# Substitutions in a minibinder against HigA

The target is killer suppression protein HigA from Verrucomicrobiaceae.

Target sequence: MLVHFRNTKIEKEFSSEKELARAYGAEQGRILMRRVTELRAARCLAHLRLLPQLRAHELTGDRQGQISITVRHPHRLILLVAHEPEPHKADGGLDWEAVTEITIFEVVDYH

Starting binder sequence: QRRLSEYSLESVLAFMPLYQEYQRRKEASSSSGSSSDSEDYDDFGDYDYKNPAQAKYFQESFPYMREILERMRAQ

Folding the sequences together gives this model.
């Protein structure tokens, strides 16, 4: 998939494993780099469900429309759908097979 | 506007070592069970080599990444 970044700060942090390690620590940086590699190699958002350990799912409430994937506990990687308009199925749900562009939004501490 | 092929090339370069290691570990399912170092670890503990979904992920991602690389080289 095409991977965009929320802003230049995030883009710099994700520009290399070294920068990820500086921002998030060595272990989290390695995991984040792998997540980005997996996102880029996926043909669409639906492909992430083939990696069940990512636990890719839509968030609700104040984060409705955002996608969460697992990184090093207690953090999550938050993604936005980078399509306008967002692709929806006939029933109104997000069409995961049609999502081919995402934005890395933030790494969130669940703690 | 940023070149999609530039991001795709970076993805292929990062993906290939990951895919090669996945295949090596999947193929090493035979007879390495006496390893005493239980360095079970998150960097490759994320993958379940018995899960056909993960195999499908790599089976579909590899030709996609390879095709992108070939198109960049063909010029």
């Amino acid at each position: 998939m095409l991977v965009h970044f929320r802003n230049t700060k995030i883009e710099k942090e994700f520009s290399s494993e070294k920068e990820l390690a500086r921002a998030y620590g060595a272990e989290q940086g390695r995991i984040l780099m792998r997540r980005v590699t997996e996102l880029r190699a996926a043909r669409c958002l639906a492909h992430l469900r083939l990696l069940p350990q990512l636990r890719a799912h839509e968030l609700t409430g104040d984060r409705q429309g955002q996608i969460s994937i697992t990184v090093r506990h207690p953090h999550r990687l938050i993604l936005l759908v980078a399509h306008e308009p967002e692709p929806h199925k006939a029933d109104g749900g997000l069409d995961w097979e049609a999502v081919t562009e995402i934005t890395i939004f933030e790494v969130v501490d669940y703690h | 506007q940023r070149r999609l092929s530039e991001y795709s090339l970076e993805s292929v370069l990062a993906f290939m070592p990951l895919y090669q290691e996945y295949q090596r570990r999947k193929e090493a399912s035979s007879s390495s069970g006496s390893s005493s170092d239980s360095e079970d670890y998150d960097d490759f503990g994320d993958y379940d080599y018995k899960n056909p979904a993960q195999a499908k992920y790599f089976q579909e991602s590899f030709p996609y990444m390879r095709e992108i690389l070939e198109r960049m080289r063909a010029q």

Every structure and outcome described here is a computational prediction, and none comes from an experiment.

1. The starting design is the first template, the best design so far on which each step builds. It receives N51Y and E60S. Binder N51, in the loop, only grazes target P52, while E60, in helix 2, lies against target H47 and hydrogen-bonds to it. The pair is predicted to weaken binding greatly and is discarded. The variant has no reliable placement on the target. Serine may be too short to reach the histidine, but either substitution could be responsible.

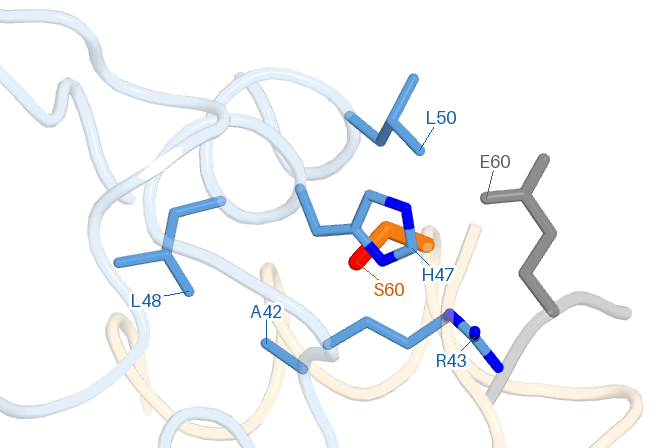
E60S overlaid on the template's pose near target R43, H47 and L50, with the old side chain gray, the new one orange and target residues blue. Dashes in these pictures mark polar contacts in a single prediction; the text follows the consensus of the predictions, so the two can differ.

2. M65Q replaces a helix 2 methionine that rests on target A41. The predicted effect is strongly negative, so methionine stays. No dependable bound structure emerges. A likely reason is that the methyl group of alanine suits a nonpolar partner and offers nothing to satisfy the amide of glutamine.

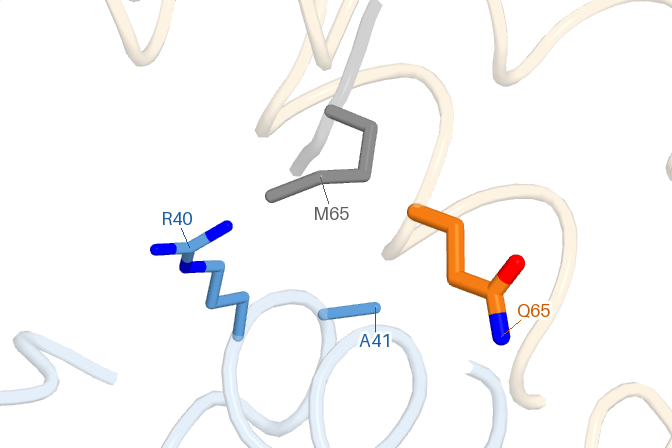
M65Q overlaid on the template's pose, beside target R40 and A41.

3. Y47F and K56M are made together. Binder Y47, in the loop, lies against target R34 and L51 and hydrogen-bonds to target E38; K56, in helix 2, touches target L50. Binding is predicted to weaken sharply, and neither is kept. The binder's position becomes uncertain. Phenylalanine lacks the hydroxyl that can bond to the E38 carboxylate, a plausible cost, although this step cannot separate it from the effect of K56M.

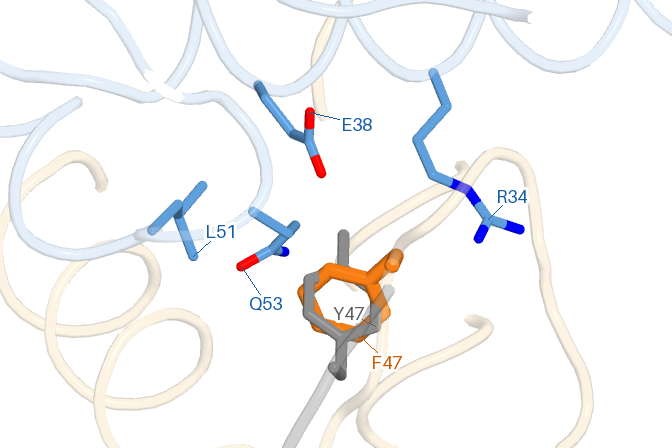
Y47F overlaid on the template's pose, among target R34, E38, L51 and Q53.

4. This step combines D43L in the loop with P63E in helix 2. Binder D43 makes a backbone hydrogen bond to target R34, and P63 has no lasting target contact. The pair is predicted to strengthen binding, and the variant becomes the template. The leucine keeps the backbone bond and adds contact with target R30, while the glutamate just brushes target R43. Binder Q54 loses its bond to target Q53, and binder Y57 its contact with target A42. Removing a proline may steady the helix, but the credit cannot be assigned to either substitution.

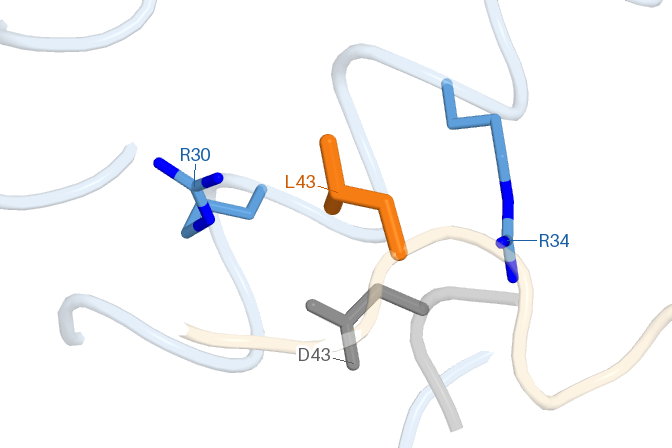
D43L with target R30 and R34.

5. F44L alters a loop residue that skims target R34, and K56P replaces the helix 2 lysine lying on target L50. A large negative effect is predicted, and the template stands. The complex cannot be modelled with confidence. Proline lacks the backbone NH needed for helical hydrogen bonding, so it may distort this part of helix 2.

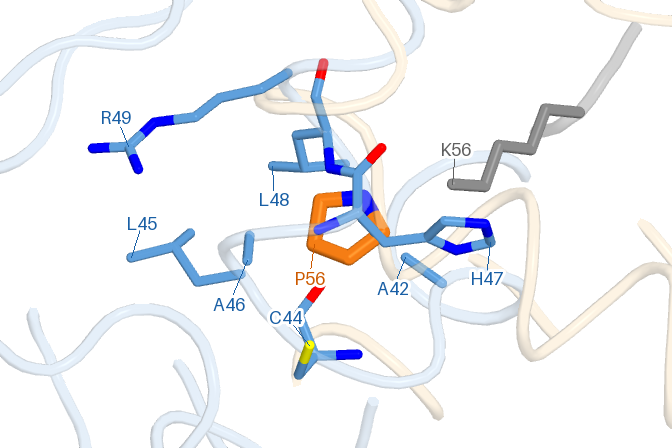
K56P overlaid on the template's pose, near target A42 and the stretch from C44 to R49.

6. Two binder tyrosines change, through Y47S and Y57L. Y47 bonds to target E38 and touches target R34 and L51. Y57, in helix 2, bonds to the backbone of target E38 and sits among target E38, H47, L50 and L51. The variant is predicted to bind far more weakly and is dropped. It finds no convincing bound position, probably because the smaller side chains cannot reproduce the rings' packing or their hydrogen bonds.

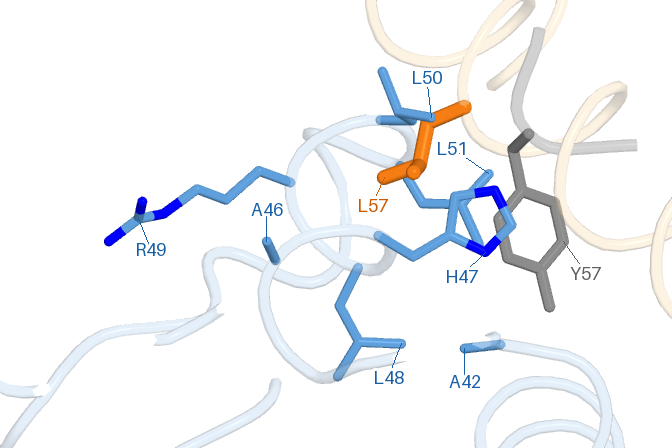
Y57L overlaid on the template's pose, near target A42, H47, L50 and L51.

7. L43E replaces the loop leucine that touches target R30 and bonds through its backbone to target R34. Predicted binding is essentially unchanged, so leucine remains. Glutamate keeps the backbone bond but loses the R30 contact. Elsewhere, binder Q54 regains its bond to target Q53, and binder Y57 loses contact with target H47. This tolerance suggests that leucine's packing was not essential to the gain in step 4.

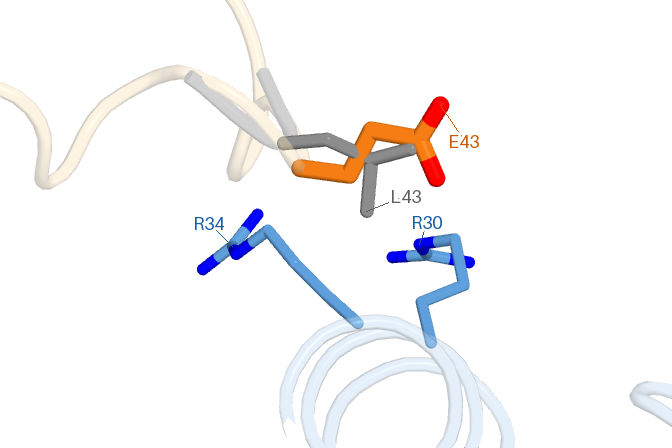
L43E with target R30 and R34.

8. F44L is now made alone, at the loop position that skims target R34. The predicted effect is positive, and the substitution joins the template. Leucine makes equally little contact, but binder Q54 now touches target P52 and bonds to target Q53, and binder Y57 regains target A42. Binder L43 loses target R30. The benefit may be indirect, arising from how the loop settles. The result also points to K56P as the damaging substitution in step 5.

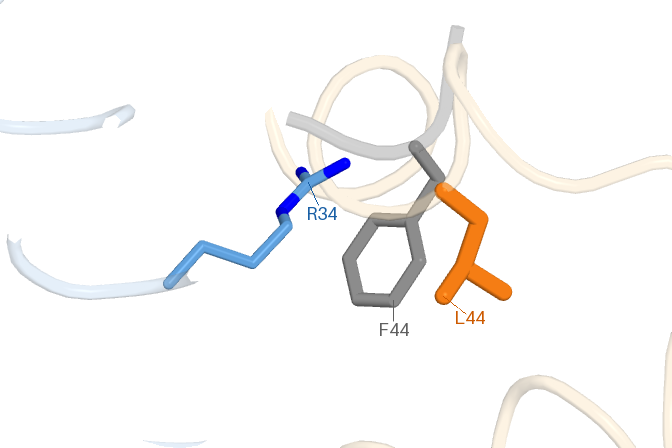
F44L beside target R34.

9. E60L replaces the helix 2 glutamate, which in this template leans on target H47 without a hydrogen bond. The predicted effect is neutral, and glutamate is retained. Leucine leans on the same histidine, suggesting that this contact does not depend on a negative charge.

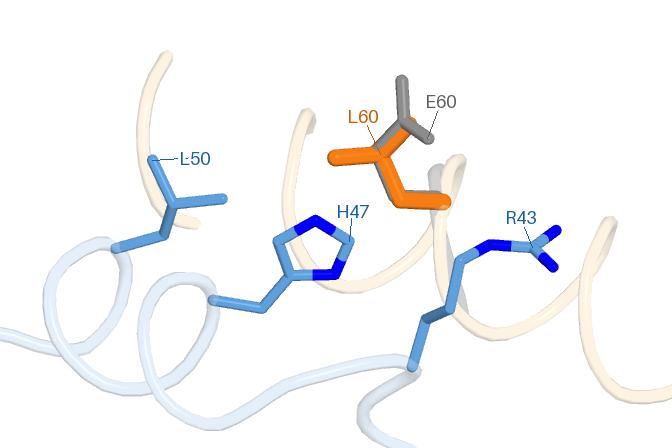
E60L with target R43, H47 and L50.

10. A53E is paired with E60L, both in helix 2. Binder A53 touches target L50, and E60 touches target H47. Binding is predicted to stay much the same, and neither is adopted. Both new side chains preserve those contacts. The glutamate at position 53 can probably lay its methylene groups against L50 while keeping its charge in water.

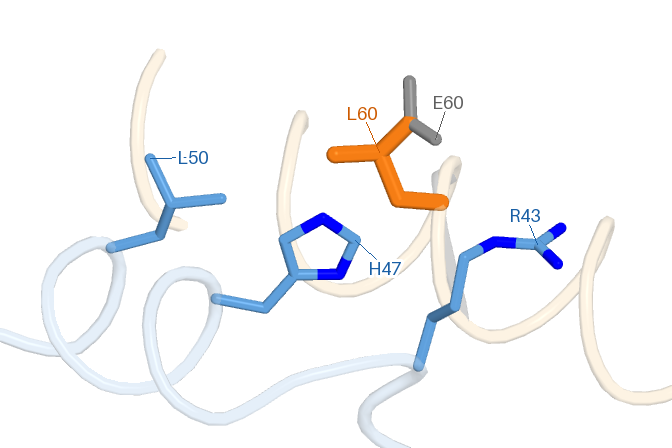
E60L in the paired variant, with target R43, H47 and L50.

11. E10L replaces a helix 1 glutamate that forms a salt bridge with target R40. It is predicted to weaken binding and is set aside. Leucine finds no stable partner. Binder Y7 gains contact with target L2, while binder Q54 loses target P52. The missing charge pair is the simplest explanation for the decline.

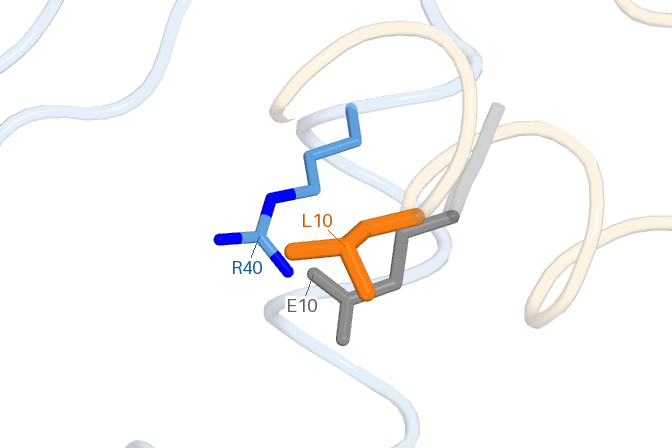
E10L beside target R40.

12. A14G and Y64K alter one residue in each helix. Binder A14 sits against target T37, and Y64 lies across target A41, A42 and R43. The predicted effect is strongly negative, leaving the template as it is. No trustworthy bound arrangement results. Glycine removes a methyl contact and may loosen helix 1, while lysine trades a broad ring for a positive charge near target R43. Either could account for the loss.

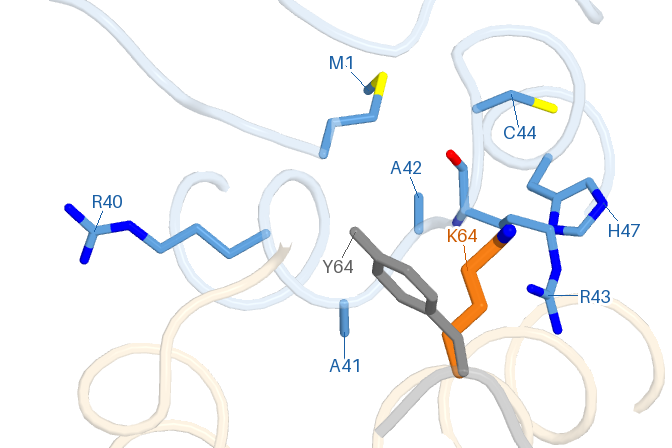
Y64K overlaid on the template's pose, near target A41, A42 and R43.

13. E10Y accompanies Y47H. Binder E10 pairs with target R40, and Y47 hydrogen-bonds to target E38 while touching both it and target L51. Weaker binding is predicted, and the pair is not carried forward. The new tyrosine only grazes target M33 and R40, whereas the histidine preserves the contacts of position 47. Binder Y7 reaches target L2, and binder D46 comes close to the like charge of target E38. The lost salt bridge probably contributes, as in step 11, and repulsion may add to it.

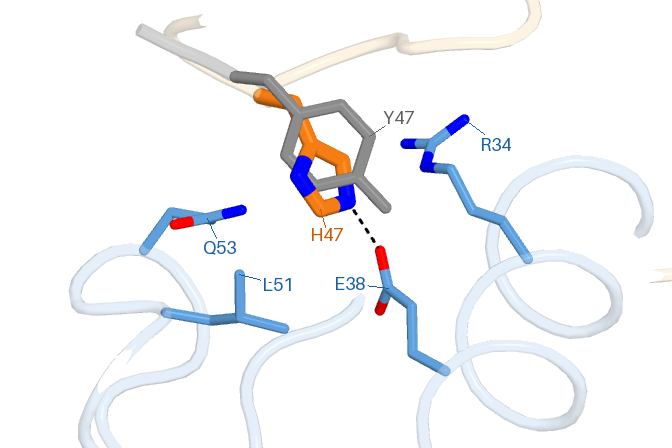
Y47H among target R34, E38, L51 and Q53.

14. Helix 2 receives Y57F and E67Q. Binder Y57 bonds to the backbone of target E38 and contacts target E38, A42, L50 and L51; E67 forms a salt bridge with target R43. Together they are predicted to weaken binding greatly, and both are dropped. Phenylalanine keeps the packing and adds target H47 but cannot make the hydrogen bond. Glutamine has no persistent contact, and binder Q54 loses target P52. Ring packing apparently cannot make up for the two lost polar interactions, whose separate weights remain unknown.

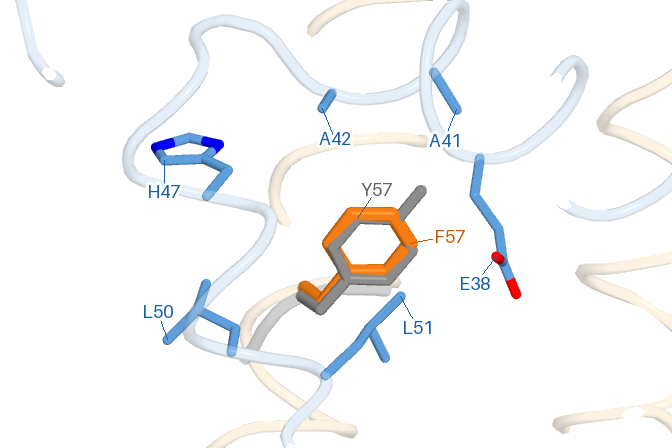
Y57F among target E38, A42, H47, L50 and L51.

15. G45D in the loop is combined with Q54T in helix 2. Binder G45 scarcely meets target R34. Q54 shares a backbone-to-backbone hydrogen bond with target L50, touches target L51 and P52, and bonds to target Q53. The pair is predicted to strengthen binding and enters the template. The aspartate makes a backbone hydrogen bond to target R34 and a salt bridge with target R35, while threonine only brushes target L50, L51 and P52. The new loop interactions plausibly outweigh those given up, although neither substitution is tested alone.

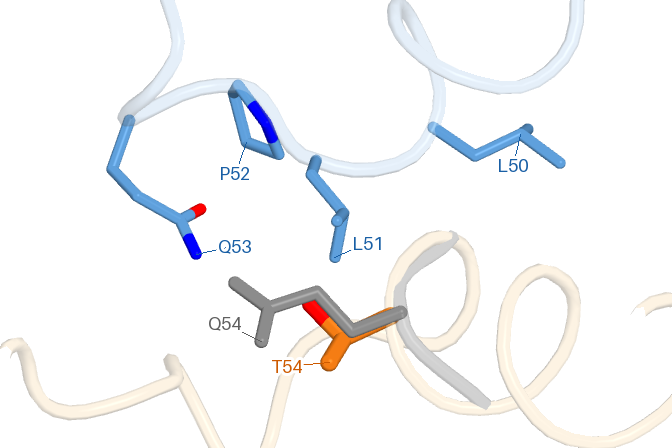
Q54T with target L50, L51, P52 and Q53.

16. L43I changes a loop residue now in glancing contact with target I31, and K56E reverses the charge of the helix 2 residue on target L50. No appreciable change in binding is predicted, so the template holds. Isoleucine makes no regular contact, and glutamate still rests on L50. Position 56 seems not to need a positive charge, which makes Y47F the likelier cause of the loss in step 3.

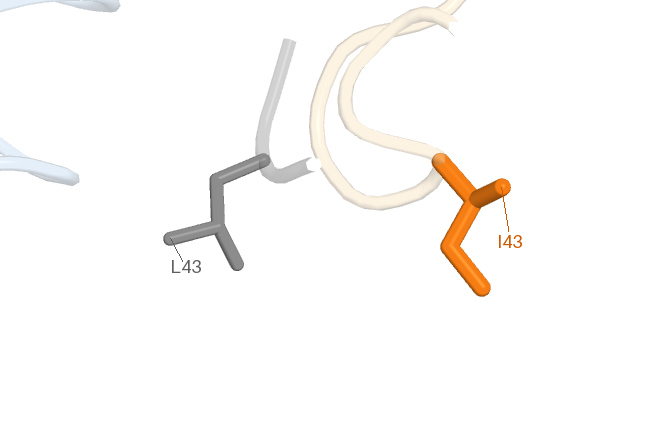
L43I with the old binder overlaid on the new pose and no target residue near enough to draw.

17. Y47E and S61L come together. Binder Y47 bonds to target E38 and touches target L51; S61, in helix 2, sits against target A41 and bonds to its backbone. Predicted binding weakens severely, and the variant is rejected. Its placement on the target is unresolved. Glutamate would bring a negative charge toward E38, and leucine would remove a hydroxyl and could crowd A41, so both are plausible causes.

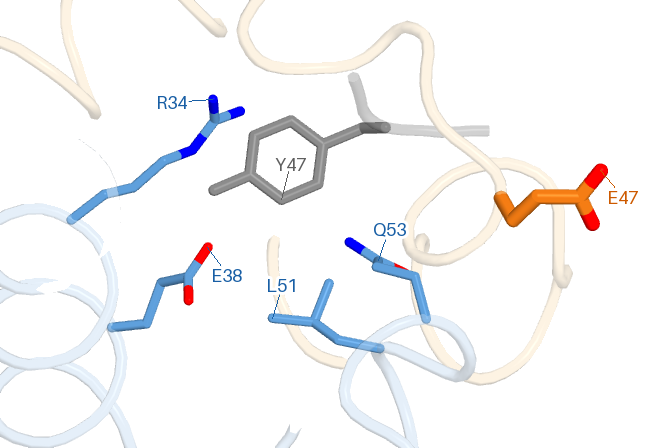
Y47E overlaid on the template's pose, among target R34, E38, L51 and Q53.

18. D42R reverses the charge of a binder loop residue with no sustained target contact. The predicted effect is negligible, and aspartate stays. Arginine finds no partner either, as would be expected of a position outside the interface.

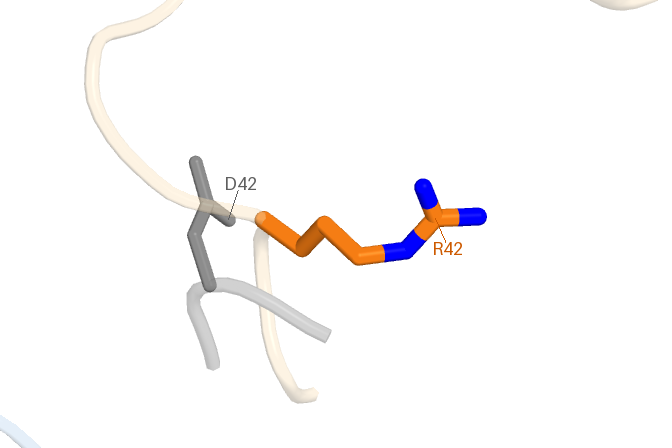
D42R, with no target residue near enough to draw.

19. Y57H replaces the helix 2 tyrosine that bonds to the backbone of target E38 and lies against target E38, L50 and L51. The predicted effect is negative, so tyrosine is kept. Histidine retains both leucine contacts but leaves E38, instead touching and bonding to target H47. Binder D46 gains a salt bridge to target R35 and a backbone bond to target Q53. Binder S61 also bonds to target H47, which binder E60 no longer touches. These additions do not compensate, suggesting that tyrosine's reach to E38 matters, in keeping with step 14.

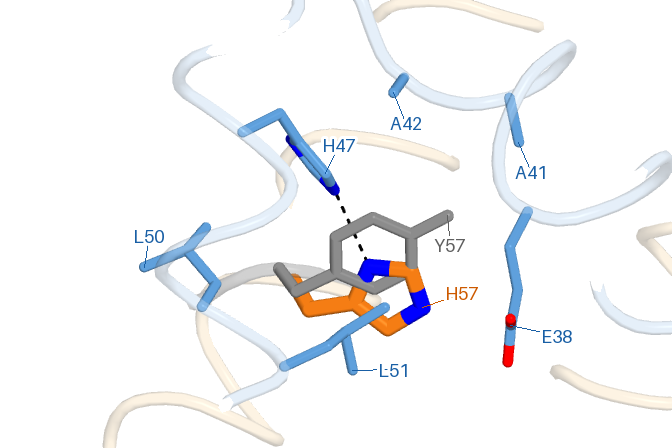
Y57H among target E38, H47, L50 and L51.

The best design overall is the template from step 15. It carries D43L, F44L, G45D, Q54T and P63E and is predicted to bind far more strongly than the starting design.

Final binder sequence: QRRLSEYSLESVLAFMPLYQEYQRRKEASSSSGSSSDSEDYDLLDDYDYKNPATAKYFQESFEYMREILERMRAQ

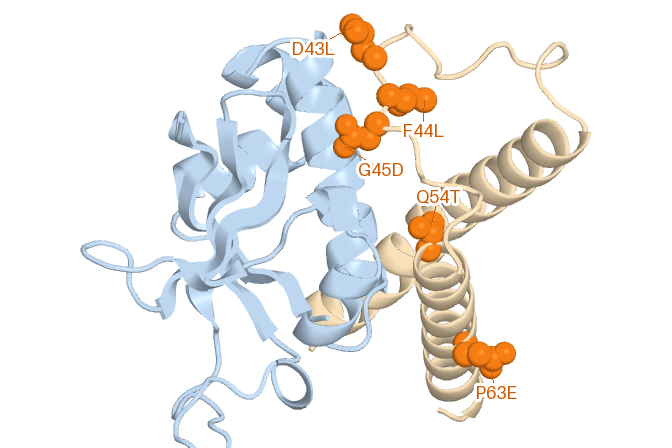
The final complex, with the target pale blue, the binder pale orange and the side chains that differ from the start as orange spheres.

The predictions favor a binder that covers target A41, L50 and L51 with close packing and hydrogen-bonds to target E38. Tyrosine is preferred at binder position 57, where it meets both leucines and reaches the E38 backbone. Position 47 appears to want a ring that can donate a hydrogen bond, although it is never varied alone. Around target A41, methionine is strongly favored over glutamine at binder position 65, and paired substitutions support keeping a small hydroxyl side chain at 61 and an aromatic one at 64. Binder L4, S11, A14, F15 and L18 supply further packing from helix 1, with their individual importance untested.

Around this core, the predictions favor acidic side chains facing the target's arginines: binder E10 with target R40, D45 with target R35, and E67 with target R43. Only the first pairing is tested in isolation. Leucine is preferred to phenylalanine at binder position 44 despite its slight contact, while positions 42, 43, 53, 56 and 60 each accept some change. The substitutions to avoid, by these predictions, are those that put proline in helix 2, remove the tyrosines' hydrogen bonds, break the salt bridges, or replace the packing on target A41 with polar or charged groups.